The starting design is a nanobody (VHH) directed at molybdenum cofactor cytidylyltransferase. It lays its CDR3 along the target's N-terminal strand, while CDR1, CDR2 and part of the framework rest against a neighboring helix. Every structure and binding effect described here is computed rather than measured.

Target sequence: MSADANIAVIVLAAGGSTRLGRPKQLVQFKGETLLEHTLKQVNMLGFQRKVLVLGSRHEEILGKIDVNGYQVVVNPDWQQGMASSIKLGLKAASAAEALDHALFLVSDQPFLERTNLIKLVHAQLTKNPKATYSKYGDNIGVPAIFSKEAFPLLMQLEGDEGAKKLIHLKDFDYGTEVFSKGGFDVDTEEDVRQLKQMDV

Starting nanobody: QVQLVETGGGLVQPGGSLKLSCAASGSIINPTFTGWYRQAPGKQRELVATMIGDADIDSEDSVKGRFTISRDNAKNTVYLQMNSLKPEDTAVYYCNALLFKLGIKFYWGQGTQVTVSS

Numbering is sequential along each chain, not by an antibody scheme, and substitutions are always in the binder. Binder I104, F106 and W108 make backbone hydrogen bonds with target A5, A3 and M1. Binder F100 and I104 cover a hydrophobic patch formed by target I7, L45, F47 and V121. On the target helix, I118 meets binder T32, F33 and I52, and H122 is surrounded by binder F33, Y37, N96, L98 and F106.

The first variant combines I104→E and F106→R. The isoleucine lies against target I7 and F47, and the phenylalanine against target H122, L125 and T126. The pair is predicted to be very unfavorable for binding. The variant has no reliable placement, plausibly because charged groups are costly to bury on this largely nonpolar surface.

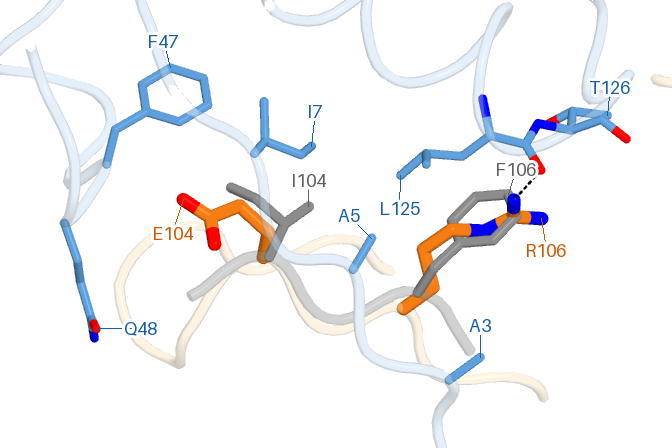
I104→E and F106→R near target I7, F47, L125 and T126, with old side chains in gray, new ones in orange and target residues in blue. Here and below, any dashes link polar atoms that lie close in one sampled model; the description keeps to bonds found in a majority of the models.

Next come T32→N in CDR1, where threonine touches target I118, and F100→I in CDR3, where the ring covers target L45, F47 and V121. In the computed evaluation they help binding greatly, and this becomes the working design. N32 still touches target I118. I100 stays against target L45 and F47, and the backbones of binder residues 100, 102 and 103 now hydrogen-bond with that of target G46, although binder K105 loses its salt bridge to target D4. The smaller side chain may let the loop settle closer, but neither substitution is tested alone.

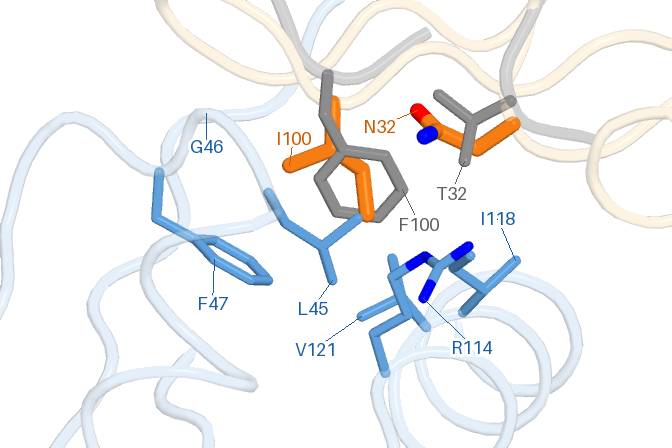
F100→I and T32→N with target L45, G46, F47, I118 and V121.

G53→Y changes a CDR2 residue with no lasting target contact, and G103→R replaces a glycine whose backbone bonds to target G46. According to the prediction, the binder is no better or worse at holding the target, so the working design stays. Y53 finds no steady partner. R103 gives up the G46 bond, leans on target D4 and hydrogen-bonds to target N6, which looks like an even trade.

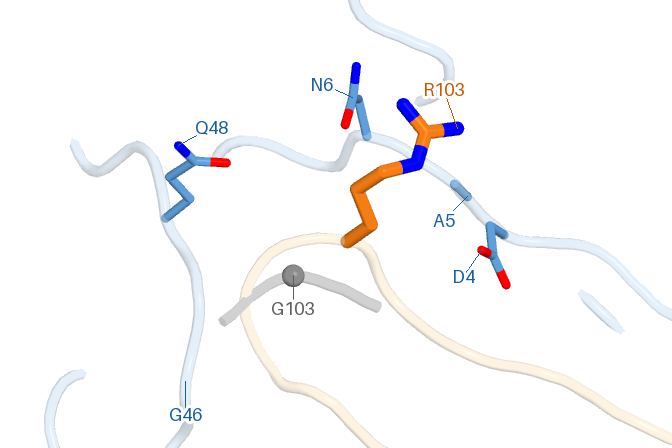
G103→R among target D4, A5, N6, G46 and Q48.

N32→Y and L102→Y put rings in place of the asparagine beside target I118 and the leucine whose backbone bonds to target G46. Against the working design, predicted binding is much poorer. Y32 reaches target L45 and the backbone of M44, but Y102 only grazes target G46 and Q48, without the backbone bond. The added bulk may keep the loop from seating.

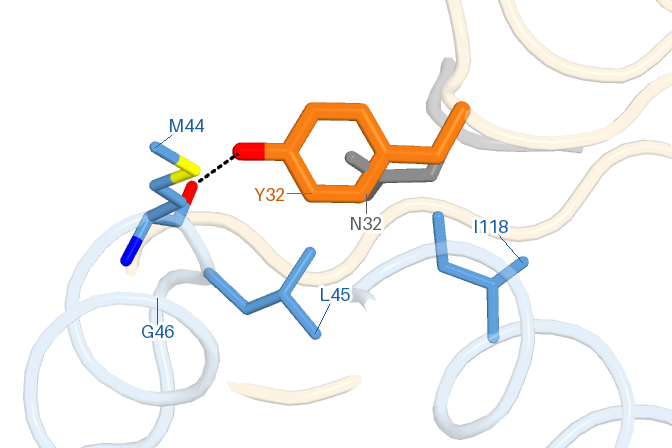
N32→Y beside target M44, L45, G46 and I118.

Another variant joins I52→L, where isoleucine rests on target T115, I118 and K119, to G53→Y and G103→R, at the free CDR2 glycine and the one bonded to target G46. It is expected to stick about as well as the working design, which is retained. L52 keeps the same partners, and R103 again leans on target D4. The latter two substitutions already tied as a pair, so leucine and isoleucine appear interchangeable at 52.

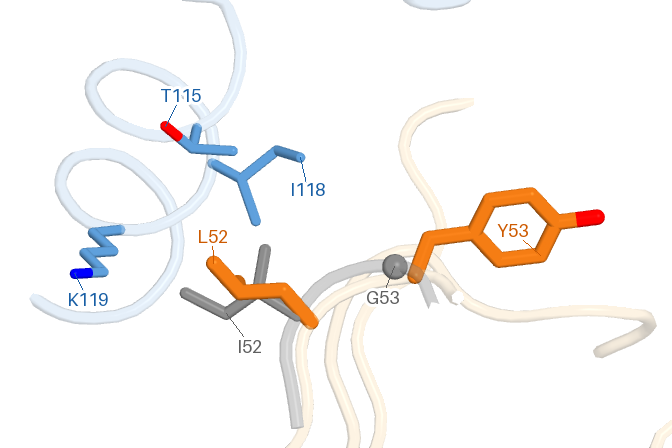
I52→L and G53→Y with target T115, I118 and K119.

N32→I, N96→I, I104→M and Y107→A are tried together. The old residues respectively touch target I118, hydrogen-bond to H122, pair with A5 while covering I7 and F47, and contact S2 and D4. The set is predicted to be strongly unfavorable. I96 cannot hydrogen-bond to the histidine, M104 moves toward target L45 and V121 and loses the A5 pairing, and A107 makes no steady contact. Loosening the strand pairing probably costs more than added hydrophobicity returns.

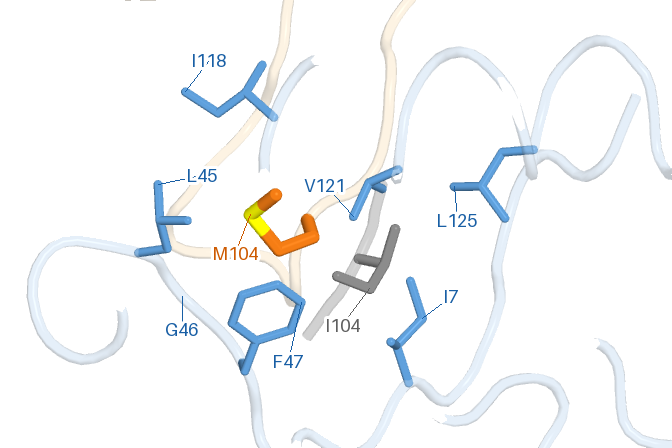
I104→M among target I7, L45, F47, V121 and L125.

F33→I, L98→F, I100→Q and I104→G all alter hydrophobic contacts. F33 touches target I118 and H122, L98 touches V121 and H122, I100 covers L45 to F47, and I104 covers A5, I7 and F47. In the model, the combination hurts binding severely. No dependable docking emerges. A polar glutamine and a bare glycine would leave the hydrophobic patch poorly covered, though any of the four could contribute.

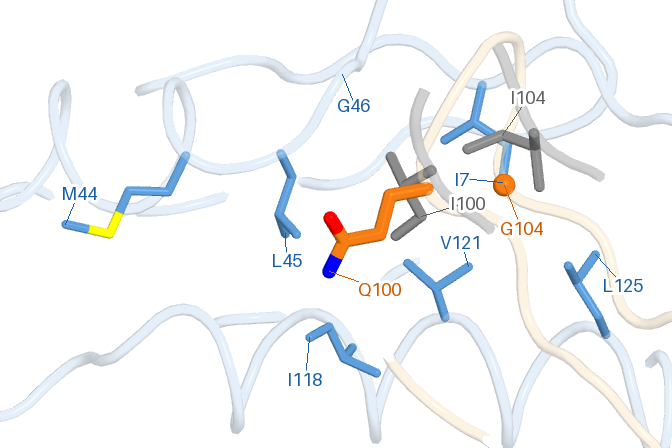
I100→Q and I104→G, with the variant laid onto the earlier design's pose, near target I7, L45, I118 and V121.

F33→L and I52→L change residues on the target helix around I118, while I104→V and F106→L change those over target I7 and F47 and over H122, L125 and T126. The prediction leaves the binder's hold about the same, and none is carried forward. V104 and L106 preserve the backbone bonds to target A5 and A3, and L33 and L52 stay on the helix. These positions seem to accept modest changes in shape when the side chains remain nonpolar.

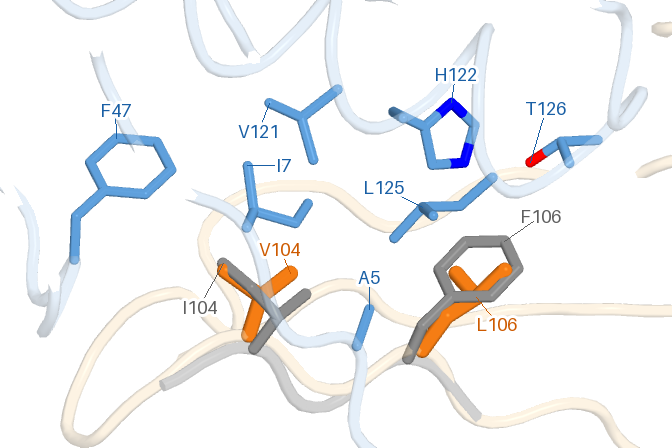
I104→V and F106→L with target A5, I7, F47, H122 and L125.

L98→N, I100→G and L102→F replace the leucine on target V121 and H122 and two residues bonded to the backbone of target G46. The computed comparison favors the working design by a wide margin. The binder shifts: N98 touches target I118, G100 and F102 have no stable partners, and backbone bonds to target G46 and A5 disappear. The side chains at 98 and 100 probably anchor the loop.

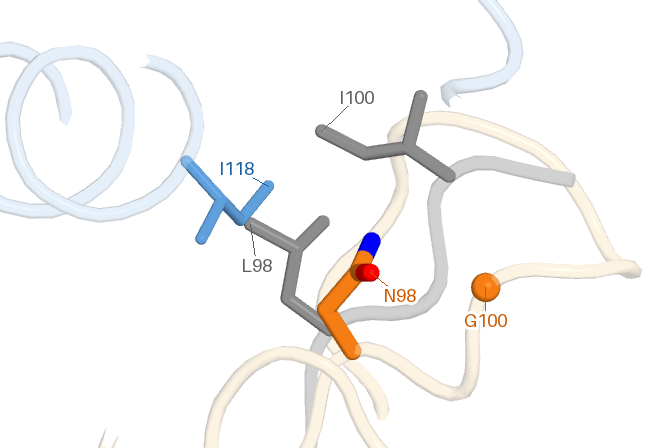
I100→G and L98→N near target I118, with the old binder laid onto the new pose.

The next variant carries L102→A, G103→R, K105→F and F106→N. L102 and G103 bond to the backbone of target G46, K105 only brushes target A3 and D4, and F106 lies on target H122, L125 and T126. This binder is predicted to stick better and becomes the working design. A102 touches target Q48, R103 forms salt bridges with target D4 and D100, and F105 rests against D4. N106 keeps the backbone bond to target A3 and adds a hydrogen bond to T126. Arginine at 103 made no such bridges in the earlier ties, so its value may depend on its neighbors.

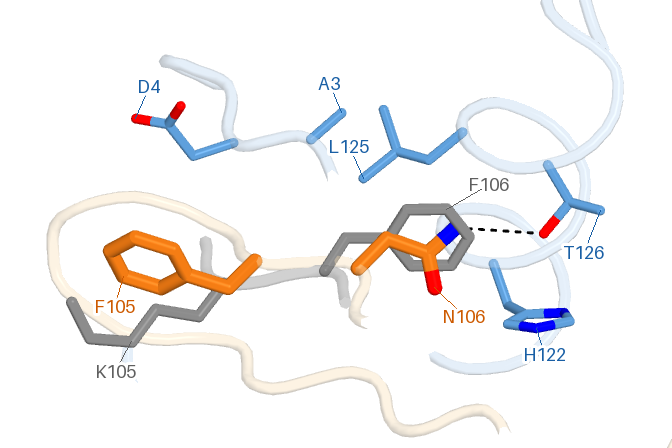
F106→N and K105→F with target A3, D4, H122, L125 and T126.

F33→L, L98→G, A102→M and R103→S follow. F33 and L98 flank target H122, A102 touches target Q48, and R103 bridges target D4 and D100. The modelled effect on binding is highly unfavorable. The complex cannot be placed with any certainty. Leucine at 33 was tolerated earlier, so losing the side chain at 98 or the charge at 103 is a likelier cause.

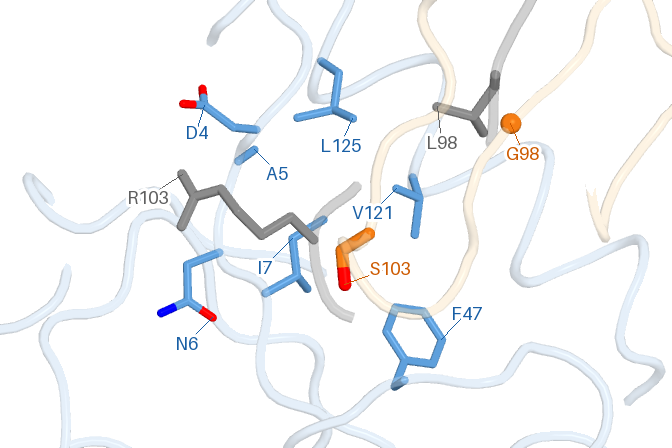
R103→S and L98→G near target D4, N6, F47 and V121.

F33→L is now combined with K101→G and I104→V. F33 contacts target I118 and H122, K101 skims target G46 to Q48, and I104 covers target I7, F47 and L125. By the calculation they help binding, and all three enter the working design. Each new residue keeps its predecessor's partners. Elsewhere, binder D56 gains a salt bridge to target K119 and binder Y37 reaches target T126, while I100 loses its backbone bond to target G46. Smaller side chains may let the binder settle differently on the helix, but the contacts do not single out a cause.

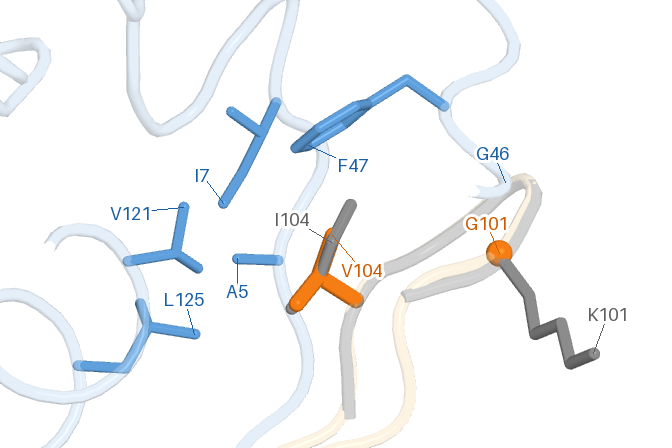
I104→V and K101→G with target A5, I7, G46, F47 and L125.

I52→F, D56→I, R103→P and N106→P replace the isoleucine on target T115, I118 and K119, the aspartate paired with K119, the arginine paired with target D4 and D100, and the asparagine bonded to target A3, L125 and T126. According to the prediction, the binder holds far less well. F52 extends toward target L45 and R114, and the salt bridges from 56 and 103 vanish. P106, which has no backbone NH to donate, loses the A3 bond. These polar losses likely outweigh the ring's new contacts.

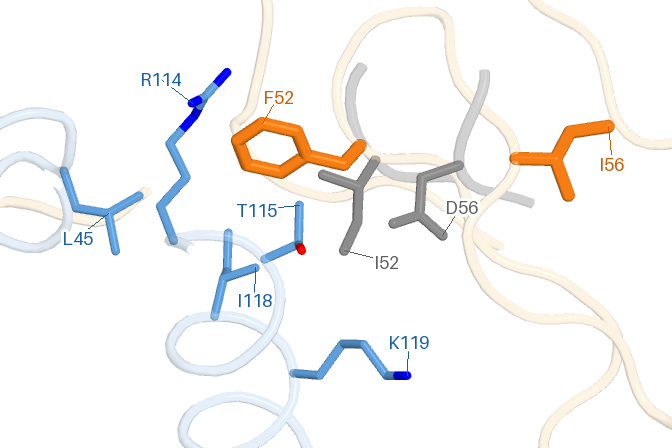
I52→F and D56→I with target L45, R114, T115, I118 and K119.

N32→V, D56→P and N96→S alter the residues that meet target I118, K119 and H122, respectively. In predicted binding, the advantage goes to the working design. V32 still touches I118 and S96 still hydrogen-bonds to H122, but P56 cannot form the salt bridge, and binder D58 comes close to the like-charged target E177. The electrostatic changes are a plausible explanation.

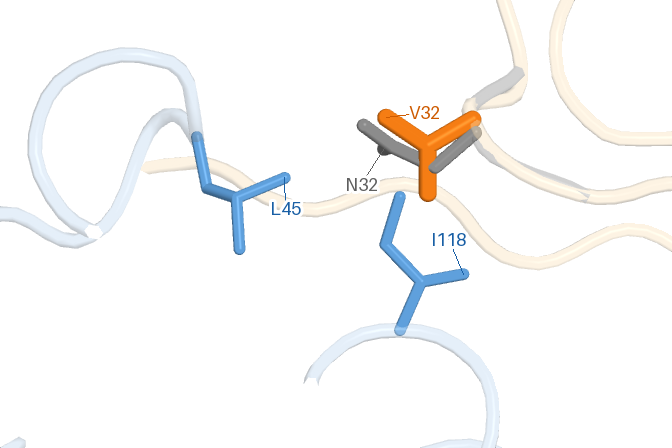
N32→V beside target L45 and I118.

A55→G changes a CDR2 residue with no regular target contact, and N106→V replaces the asparagine hydrogen-bonded to target T126 and the backbone of L125. The variant is expected to stick less well than the working design. G55 stays out of contact. V106 retains the A3 pairing and touches L125 but cannot make side-chain hydrogen bonds, which suggests that the amide is useful at this helix end.

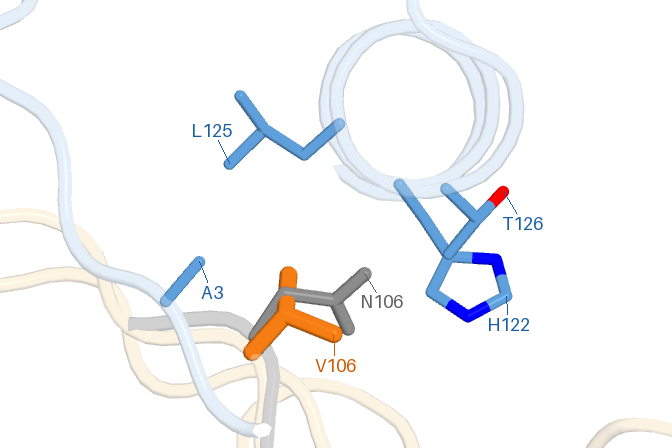
N106→V with target A3, H122, L125 and T126.

L33→F restores the original ring where leucine touches target I118 and H122, and N96→S shortens the residue hydrogen-bonded to H122. The pair is computed to be unfavorable for binding. F33 has the same partners, but S96 hardly reaches the histidine, and the bridge from binder D56 to target K119 is lost. Binder Y37 and N106 pick up hydrogen bonds to H122, apparently without making up the difference.

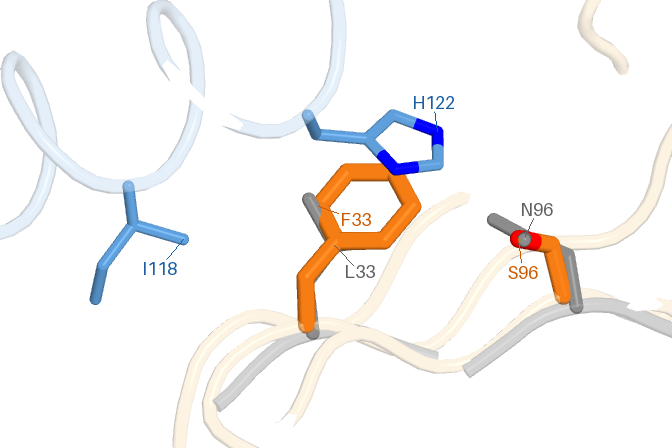
L33→F and N96→S with target I118 and H122.

N32→W, D56→Q, N96→Y and R103→W replace the residue touching target I118 and those making polar links to target K119, H122, and D4 and D100. When evaluated, they are predicted to hurt binding badly. The rings find plenty to touch: W32 spreads to target M44, L45 and R114, Y96 lies on H122 and T126, and W103 on D4 to N6. Yet the salt bridges and the hydrogen bond from 96 are gone, and extra surface contact seems a poor replacement.

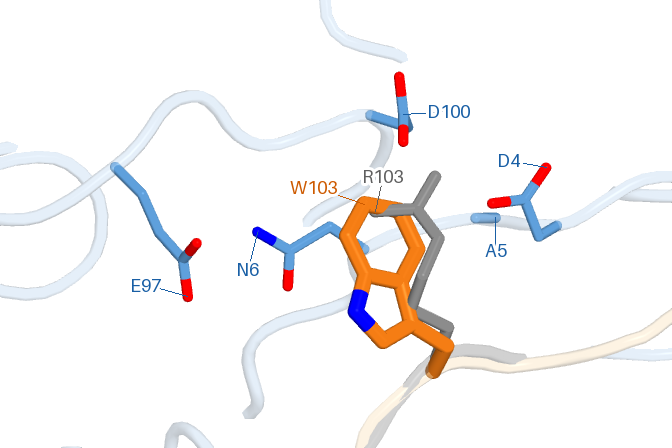
R103→W among target D4, A5, N6, E97 and D100.

L98→P and I100→V change the leucine on target V121 and H122 and the isoleucine on target L45 to F47 and I118. The prediction makes the binder much worse at holding the target. It yields no trustworthy bound arrangement. Proline may distort the base of CDR3, and valine may fall short of the patch, but the effects cannot be separated.

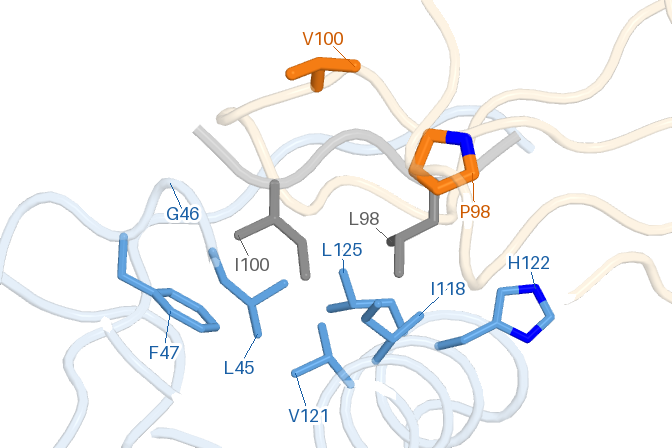
I100→V and L98→P, with the variant laid onto the earlier design's pose, near target L45, F47, V121 and H122.

The best design overall carries T32→N, F33→L, F100→I, K101→G, L102→A, G103→R, I104→V, K105→F and F106→N. Its interface is modelled with confidence, and it is predicted to bind far better than the starting nanobody.

Final nanobody: QVQLVETGGGLVQPGGSLKLSCAASGSIINPNLTGWYRQAPGKQRELVATMIGDADIDSEDSVKGRFTISRDNAKNTVYLQMNSLKPEDTAVYYCNALLIGARVFNYWGQGTQVTVSS

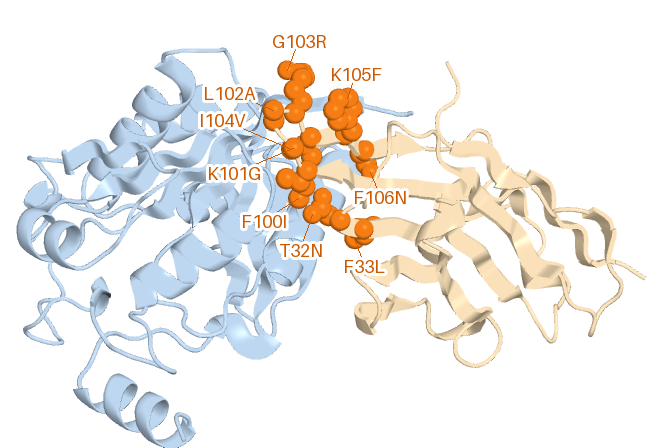
The whole final complex, with the target in pale blue, the binder in pale orange and the side chains that differ from the start as orange spheres.

For this target, the predictions favor a CDR3 that pairs its backbone with target A3 and A5 and covers target I7, L45, F47 and V121 with medium-sized aliphatic side chains: leucine at binder position 98, isoleucine at 100, and valine or isoleucine at 104. Nonpolar residues at 33 and 52 cover the helix around target I118. Around this core, the predictions favor matched polar partners: arginine at 103 for target D4 and D100, aspartate at 56 for K119, asparagine at 96 for H122, and asparagine at 106 for T126 and the backbone of L125.

The choices to avoid are charge or glycine in the hydrophobic core, proline at 98 or along the paired strand, large rings at 32 or 102, and nonpolar replacements for the matched polar residues. Every variant changes several residues at once, so these preferences are inferred from combinations.